Q: What chemical problem does this site pose for an antibody?

A: The target, a PAS domain-containing protein from Thalassobacter, presents mostly loops, where greasy side chains lie among acidic ones and exposed backbone. A binder has to cover the nonpolar surface without stranding polar groups that give up their water. All structures and outcomes here are computed, not measured.

Q: Here is the target: MSDIEPPDVQSRWQGAPSSPQGALDRIRRFGPSFTLAFFQNSPDSVSLLSAGGVIEYMNPNGLAFLGFDRSDEIAGLSWSTLWPVETQTKVLAALNQAKSGVPARYESTLGYLNAPETRCAITLSPLMAPDGHVDALLAVVRSQ

And here is the starting antibody Fv: VH: QVQLKQSDAELVKPGASVKISCKASGYSSTFQIDHWVKQKPEQGLDWIGYILPETGFTKYNEKFKDKVTLTADKSSSTASMHLNSLTSEDSAVYFCKRTEHRHFYWGQGTTLTVSS VL: DILMTQSHKFMSTSVGDRVSITCKASQDVKKAVAWYQQKPGRSPKVLIYSASTRYTGVPDRFTGSGSGTDFTLTISNVQSEDLTDYFCQQYLRGYYTFGVGTKLELK

In silico complex, binder last:
């Protein structure tokens, strides 16, 4: 929703208990730092995709899950190519839904590239530019 | 399914260079990793490295880094391994191996003999 | 380098027997282990991956077990066509090493 900064910064830090709304505002002000800390340390696979569904970056746990060391090994791959042919209808539908601004989910199995075969739940979330268009997608893969 | 066909056996002189190719045919819906593996007679397998044909990214086993260059041509579905400065220690059977989702394909092997 | 050690280069057995081939990793590879069969003059054929997952089309008599550093391929009811070479492989984080192999022979 709107990013409203409180007019009295000192009152937020002077030992008064934080309200849930005040805590959310603090998280928003840490923006990039909070995002990077969460991204890098998530036990899930977390990826940044272009609006077209191309992998731009993947967190350490996502790379380890696929058996890669560095994100530049897989940067440039289409997200859909990670998933088997029987899942492709779901993946493409989910990508289209996320590109339209609506979070999407699907389930699949990942078991190639010599990685352990694993059932996965996938969430694709749109990341909006200031003008409201979908600028990128966030992909989260949780092993089940 | 995918089939991998490697180039024919090679007999070459020491000091020369050689290119061994691996052509993929058949249907593939996921991205692939093309590996190369060396096997000397009565010995185990040595992993040489891999290439991702989609992105061109390569990774090498350190002991082959100065000996081998891997390439891939998406338009012809062909991966290639170039070996330089050949010696008798390079005489072996070389395999290409493609890994994709739940599928592990091997080429038939290419015998390289380096002899004066 | 992660070394994969197969302690027996040769093992003798009879048709119908049960045999276990072992492989030890020099460090924790979790479940990132595959087992291969290779007949003379042929390409390797994957039997097991992820330590215990049987590859499509592989007979039930082949089973894999283990995690961490100790891995076993078990062949129950050995058939004459099973008397050939077997390799383990680790594939943790995209760096691969292979065991030197175990040749299964007729007793």
């Amino acid at each position: 929703m709107s990013d409203i900064e409180p007019p009295d910064v000192q009152s937020r830090w002077q030992g008064a208990p934080s309200s849930p709304q005040g805590a959310l505002d603090r998280i928003r002000r840490f923006g990039p730092s909070f995002t990077l800390a969460f991204f890098q340390n998530s036990p899930d696979s977390v990826s940044l995709l272009s609006a077209g569904g191309v992998i731009e970056y993947m967190n350490p746990n996502g790379l380890a899950f696929l058996g890669f060391d560095r994100s530049d090994e897989i940067a440039g791959l289409s997200w859909s190519t990670l998933w088997p042919v029987e899942t492709q209808t779901k993946v493409l539908a989910a990508l289209n839904q996320a590109k339209s601004g609506v979070p999407a989910r699907y389930e699949s199995t990942l078991g190639y590239l010599n990685a352990p075969e694993t059932r996965c739940a996938i969430t694709l979330s749109p990341l909006m530019a200031p003008d409201g268009h979908v600028d990128a997608l966030l992909a989260v893969v949780r092993s089940q | 399914q995918v089939q991998l066909k490697q180039s024919d056996a090679e007999l070459v002189k020491p000091g020369a260079s050689v290119k061994i190719s691996c052509k993929a045919s058949g249907y593939s819906s996921t991205f692939q990793i093309d590996h190369w593996v060396k096997q000397k007679p009565e010995q185990g397998l040595d992993w040489i490295g891999y290439i991702l044909p989609e992105t061109g990214f390569t990774k090498y086993n350190e002991k082959f880094k100065d000996k081998v260059t891997l390439t891939a041509d998406k338009s012809s579905s062909t991966a290639s391994m170039h070996l330089n400065s050949l010696t008798s220690e390079d005489s072996a059977v070389y395999f290409c191996k493609r890994t994709e989702h739940r599928h592990f394909y091997w080429g038939q092997g290419t015998t390289l003999t380096v002899s004066s | 380098d992660i070394l994969m050690t197969q302690s027996h280069k040769f093992m003798s057995t009879s048709v119908g027997d049960r045999v276990s081939i072992t492989c030890k990793a020099s460090q924790d590879v979790k479940k990132a282990v595959a087992w291969y069969q290779q007949k003379p003059g042929r390409s390797p054929k994957v039997l097991i991956y992820s330590a215990s997952t049987r590859y499509t089309g592989v007979p039930d008599r082949f089973t894999g077990s283990g995690s961490g550093t100790d891995f076993t391929l078990t062949i129950s009811n050995v058939q004459s066509e099973d008397l050939t070479d077997y390799f383990c492989q680790q594939y943790l984080r995209g760096y691969y090493t292979f065991g030197v192999g175990t040749k299964l022979e007729l007793k």

How are the residues named?

A: H: marks the antibody's heavy chain and L: its light chain, while target residues have no prefix. Numbering runs sequentially along each chain and follows no antibody scheme. Each trial makes a swap in the template, the best design so far.

Q: The first trial takes H:Glu54 to Asp, in CDR-H2. What happens?

A: The swap is predicted to be harmless. Glutamate rests against Leu77, and the shorter aspartate keeps both that contact and the negative charge. H:Leu52 picks up Glu73, but with no net gain the template stays.

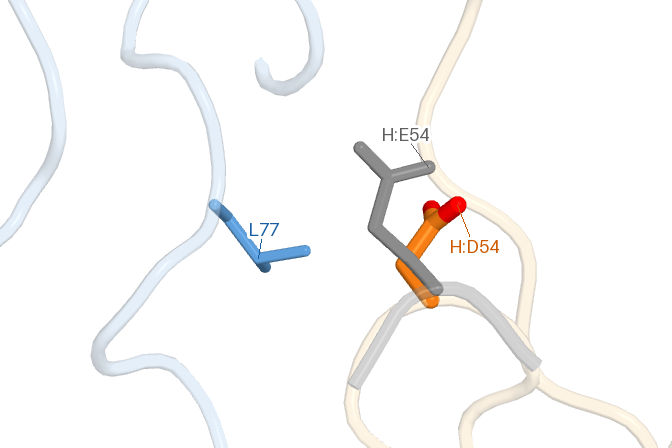
H:Glu54 to Asp beside Leu77, with the old side chain gray, the new one orange and target residues blue, as in every close-up. Only one of the repeated predictions is pictured each time, with dashes for its possible hydrogen bonds; a bond that most other predictions lack is treated as absent in the text.

Q: What about H:Leu52 to Phe, in the same loop?

A: That is predicted to be harmful. Leucine only grazes Phe68, Glu73, Ile74 and Leu77, and phenylalanine grazes just Glu73 and Ile74. The extra bulk buys no firmer contact, perhaps because a rigid ring fits this space poorly.

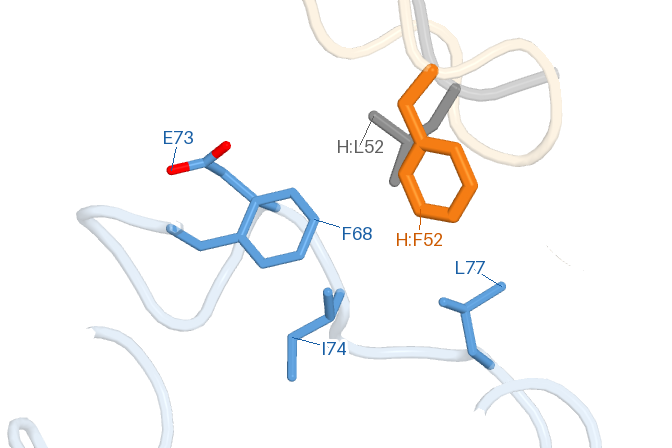
H:Leu52 to Phe near Phe68, Glu73, Ile74 and Leu77.

Q: And H:Tyr50 to Pro, also in CDR-H2?

A: It is predicted to be very harmful. Tyrosine hydrogen-bonds to Glu73, whereas the proline variant cannot be placed reliably on the target. Proline removes the hydroxyl and constrains the backbone, and either could be responsible.

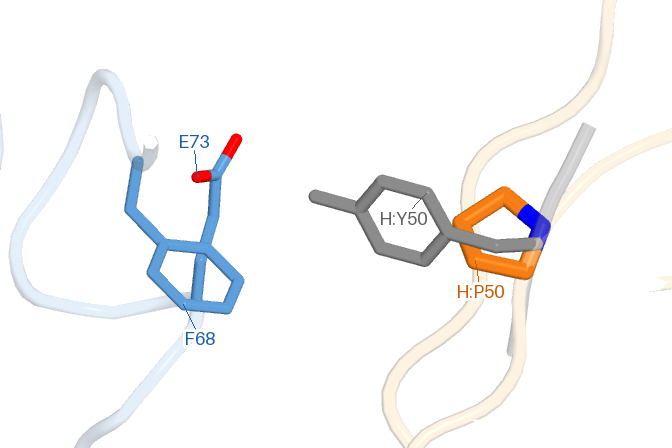
H:Tyr50 to Pro near Phe68 and Glu73.

Q: How does H:Phe31 to Thr fare, in CDR-H1?

A: The prediction is that it is harmless, though it is not kept. Phenylalanine lies against Phe68, Leu77, Thr81, Leu82, Tyr112 and Leu113, and its backbone hydrogen-bonds to that of Thr81. Threonine gives up the packing but keeps the backbone bond and adds another hydrogen bond to Thr81. L:Arg93 also gains one to the Phe68 backbone. These polar gains may offset the missing ring.

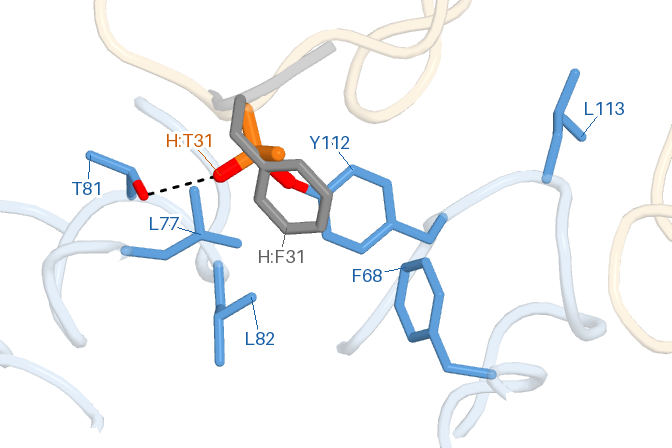
H:Phe31 to Thr among Phe68, Leu77, Thr81, Leu82, Tyr112 and Leu113.

Q: What comes of H:Phe57 to Asp, in CDR-H2?

A: This one is predicted to be severely harmful. The ring lies against Asp72 and Glu73, and with aspartate no dependable bound arrangement emerges. Setting a carboxylate beside those acids probably adds repulsion to the loss of packing.

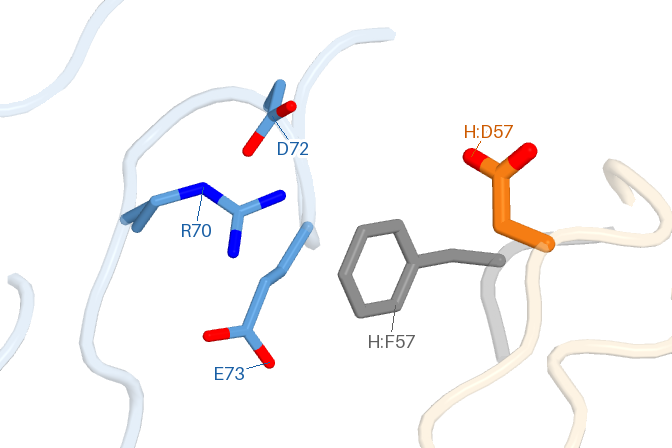
H:Phe57 to Asp, overlaid on the earlier design's pose, near Arg70, Asp72 and Glu73.

Q: Next is H:Tyr27 to His, in CDR-H1.

A: The swap is predicted to be neutral, and the template is unchanged. Neither residue holds a consistent contact with the target. Elsewhere, H:Tyr50 meets Phe68, and Leu113 trades H:Phe31 for H:Phe104 and L:Tyr91, a reshuffle that brings no advantage.

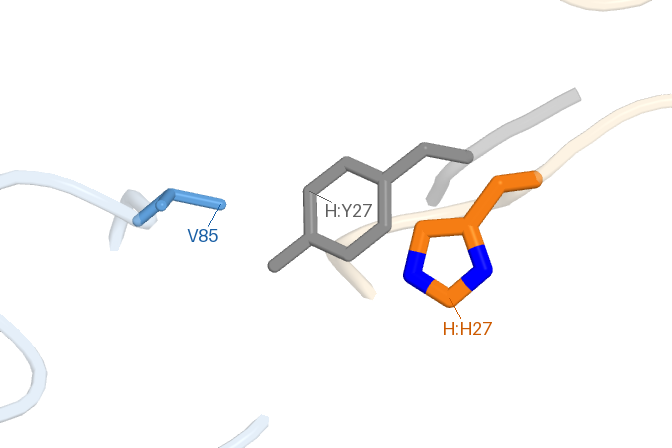
H:Tyr27 to His, shown with Val85.

Q: In the light chain, what does L:Tyr96 to Pro do?

A: It is predicted to be harmful. Neither side chain at this CDR-L3 position stays in touch with the target, so the effect is probably indirect, through the shape of the loop. L:Tyr91 shifts its packing from Asn114 to Leu113, while H:Phe31 and H:Thr99 both lose Leu113.

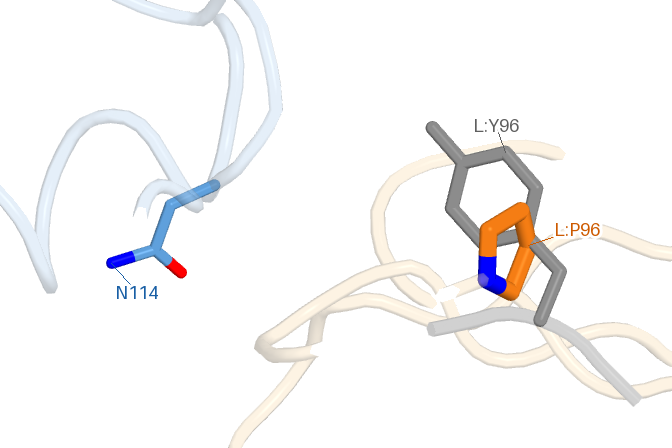
L:Tyr96 to Pro, shown with Asn114.

Q: And L:Tyr91 to Val, in that same loop?

A: This swap is predicted to be very helpful, and it becomes the template. Tyrosine touches Asn114 and Ala115 and hydrogen-bonds to the Asn114 backbone. Valine gives up that bond and sits against Leu113 and Asn114. Leu113 leaves H:Phe31 and H:Thr99 for H:Phe104, H:Tyr50 meets Phe68, and H:Glu54 gains a hydrogen bond to the Ser78 backbone.

A smaller side chain may let the target loop settle more snugly between the chains. Some of these shifts also accompany the neutral H:Tyr27 swap, however, so they cannot be the whole explanation.

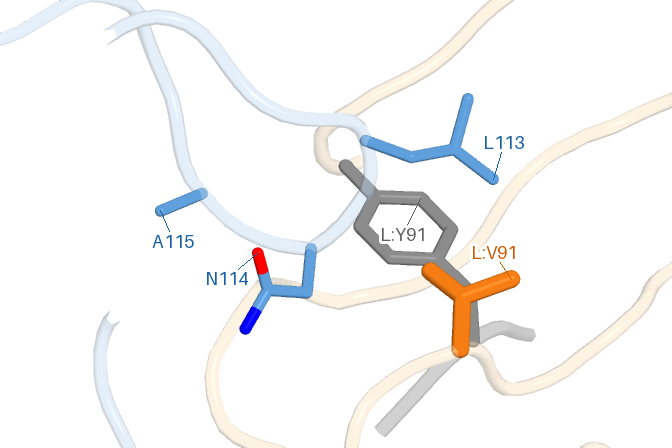
L:Tyr91 to Val beside Leu113, Asn114 and Ala115.

Q: With valine in place, how does L:Ser50 to Tyr go, in CDR-L2?

A: It is predicted to be harmless, and serine stays. Serine touches Ala115 and Pro116 and hydrogen-bonds to the Ala115 backbone. Tyrosine loses the bond but extends the packing to Asn114, apparently an even exchange.

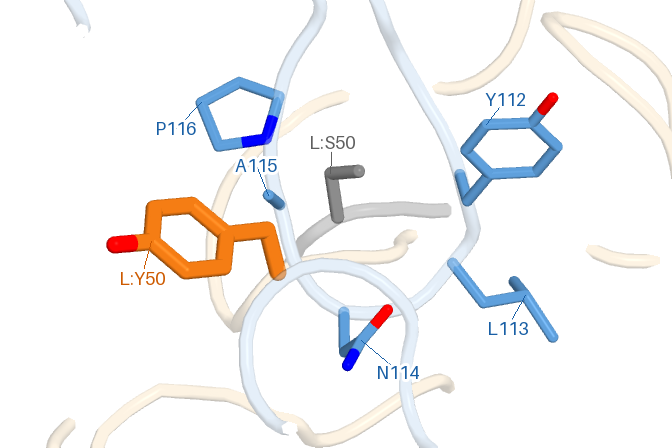
L:Ser50 to Tyr along the target loop from Tyr112 to Pro116.

Q: What about H:His101 to Tyr, in CDR-H3?

A: A harmful effect is predicted. Histidine nestles against Pro84, Leu110, Gly111 and Tyr112, with hydrogen bonds to the backbone of Thr109 and Gly111. Tyrosine loses those bonds and the Leu110 contact, bonding to Glu117 instead. The salt bridge from H:Lys59 to Glu73 and the backbone bond from L:Gly94 to Asp69 also disappear. The compact imidazole seems better matched to this stretch of backbone than the longer phenol.

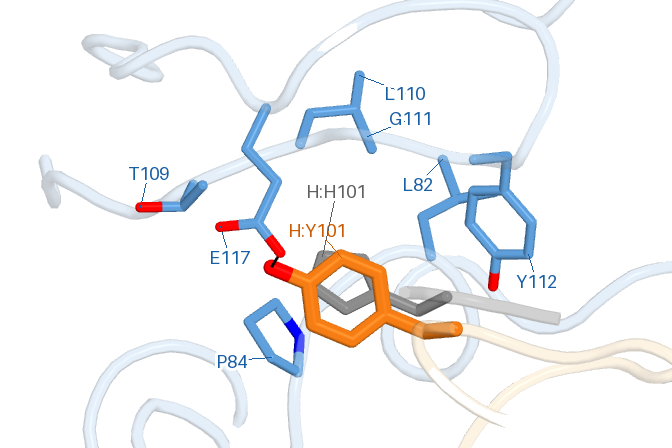
H:His101 to Tyr near Pro84, Thr109, Leu110, Gly111, Tyr112 and Glu117.

Q: The next trial takes H:Thr30 to Gln, in CDR-H1.

A: The swap is predicted to be harmful. Threonine sits against Thr81, while glutamine merely brushes Thr81, Trp83, Pro84 and Val85. L:Arg93 gains a salt bridge to Asp69, but H:Lys59 loses its bridge to Glu73, and H:His101 and H:Arg102 lose their bonds to the backbone of Thr109 and Gly111, respectively. The longer side chain may nudge the whole interface out of register.

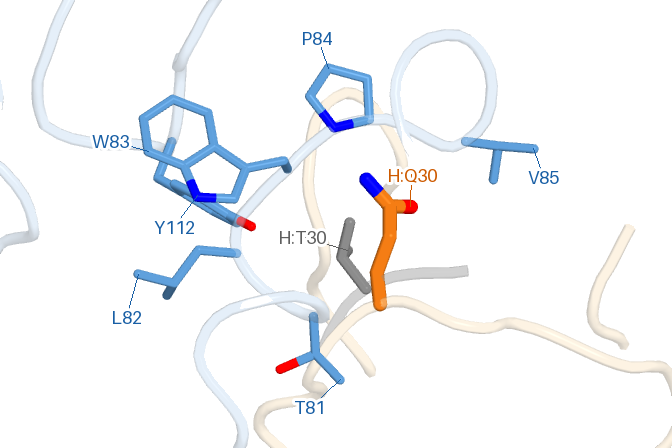
H:Thr30 to Gln near Thr81, Trp83, Pro84 and Val85.

Q: How about H:Arg102 to Ile, in CDR-H3?

A: It too is predicted to be harmful. Arginine forms salt bridges with Glu86 and Glu117, hydrogen-bonds to Thr109 and pairs backbones with Gly111. Isoleucine offers only packing, against Gly111 and Glu117, and neighboring H:His101 loses its bond to Thr109. Taking the positive charge away from these acids is the likely cost.

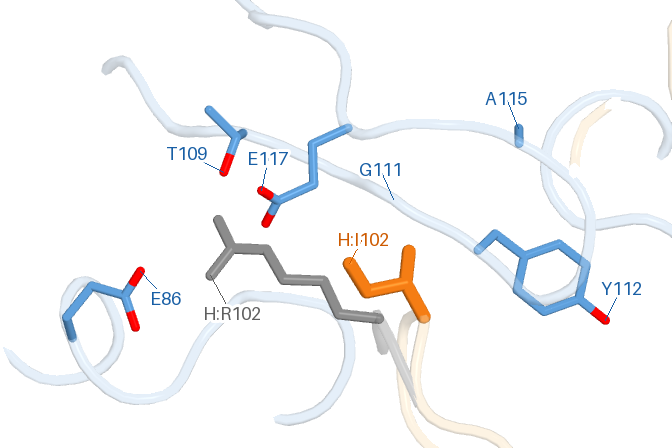
H:Arg102 to Ile near Glu86, Thr109, Gly111 and Glu117.

Q: Back in CDR-H2, what does H:Leu52 to Ile do?

A: It is predicted to be helpful, and the template takes it up. Leucine at this stage leans on Leu77, whereas isoleucine leans on Phe68. The two are isomers, so shape is the probable reason: branching nearer the backbone may present the side chain better to the Phe68 ring. The earlier phenylalanine, though also hydrophobic, makes no such contact.

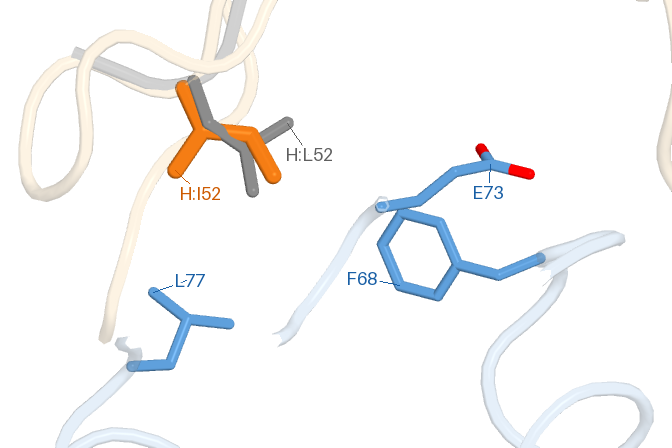
H:Leu52 to Ile near Phe68, Glu73 and Leu77.

Q: And L:Lys31 to Met, in CDR-L1?

A: The predicted effect is harmless, with no gain to carry forward. Lysine rests against Pro116, and methionine only skims Asn114 and Pro116. Neither the charge nor that contact appears to matter much.

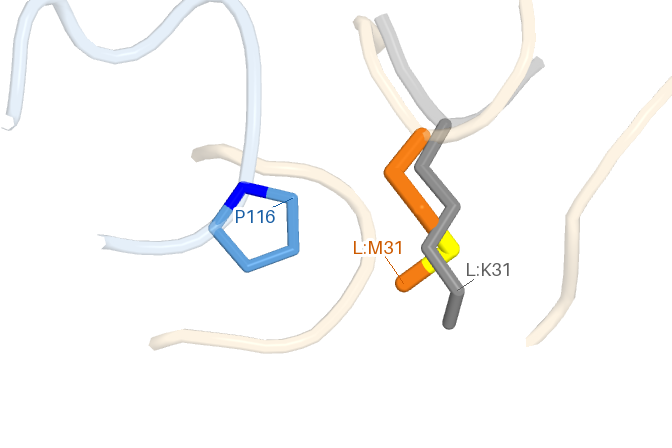
L:Lys31 to Met beside Pro116.

Q: What follows from H:Phe31 to Gln, in CDR-H1?

A: That swap is predicted to be very harmful. Phenylalanine still covers Phe68, Leu77, Thr81, Leu82 and Tyr112 and pairs backbones with Thr81, but the glutamine variant has no trustworthy placement. Threonine is tolerated here in the starting design, so losing the ring is not a sufficient explanation. A long, flexible amide may suit this greasy patch less than a short hydroxyl that can bond to Thr81, though the templates also differ.

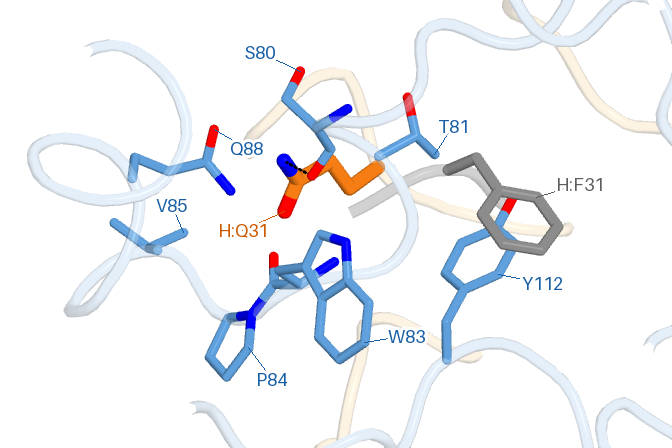
H:Phe31 to Gln near Thr81, Trp83, Pro84, Val85 and Tyr112.

Q: And H:Glu54 to Leu, in CDR-H2?

A: It is predicted to be strongly harmful. Glutamate now touches Leu77 and hydrogen-bonds to both the side chain and backbone of Ser78. Leucine keeps only the Leu77 contact. Nearby residues pick up Thr81 and Glu73, but H:Ser29 loses Val85, H:Thr55 loses Gly76, and the H:Lys59 bridge to Glu73 breaks. Since aspartate is tolerated in the starting design, the carboxylate probably matters more than its exact reach.

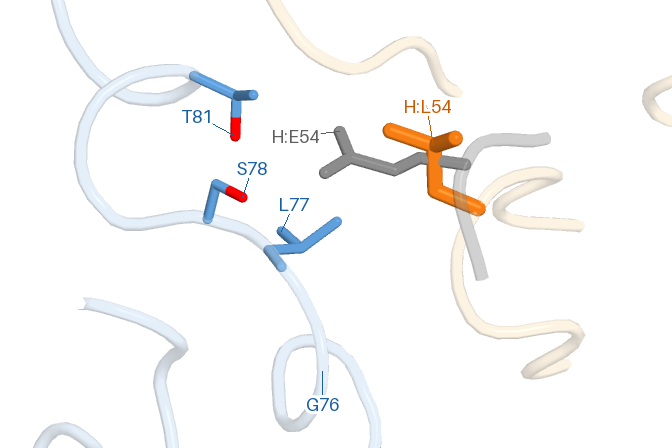
H:Glu54 to Leu near Gly76, Leu77, Ser78 and Thr81.

Q: Which design comes out best overall?

A: The one carrying L:Tyr91 to Val and H:Leu52 to Ile. It is predicted to be far better than the start, and its interface is modelled with confidence.

Its sequence is: VH: QVQLKQSDAELVKPGASVKISCKASGYSSTFQIDHWVKQKPEQGLDWIGYIIPETGFTKYNEKFKDKVTLTADKSSSTASMHLNSLTSEDSAVYFCKRTEHRHFYWGQGTTLTVSS VL: DILMTQSHKFMSTSVGDRVSITCKASQDVKKAVAWYQQKPGRSPKVLIYSASTRYTGVPDRFTGSGSGTDFTLTISNVQSEDLTDYFCQQVLRGYYTFGVGTKLELK

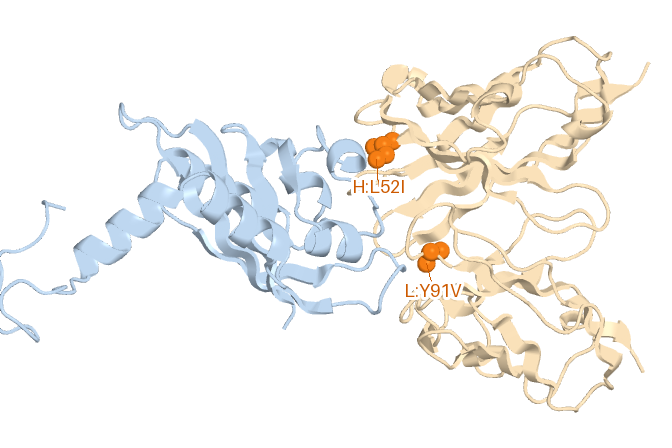
The whole final complex, with the target pale blue, the binder pale orange and the side chains that differ from the start as orange spheres.

Q: So what does this target want from a binder?

A: The predictions favor well-fitted nonpolar side chains with polar anchors around them. Compact, branched residues do best at L:91, beside Leu113 and Asn114, and at H:52, against Phe68. H:Phe31 covers the hydrophobic patch, although threonine can stand in for it in the starting design. H:Tyr50 bonds to Glu73, and H:Phe57 lies over Asp72 and Glu73.

Among the anchors, the predictions favor histidine at H:101 for the backbone of Thr109 and Gly111, arginine at H:102 for Glu86 and Glu117, and an acid at H:54 near Ser78. H:Lys59 and L:Arg93 also pair with the acids around Asp69, though neither is varied. There is more freedom at H:27, L:31 and L:50.

They disfavor an acid at H:57, proline at H:50 or L:96, and glutamine at H:30 or H:31. Also best avoided are larger rings at H:52 or H:101, and hydrocarbon side chains in place of the charged anchors at H:54 and H:102.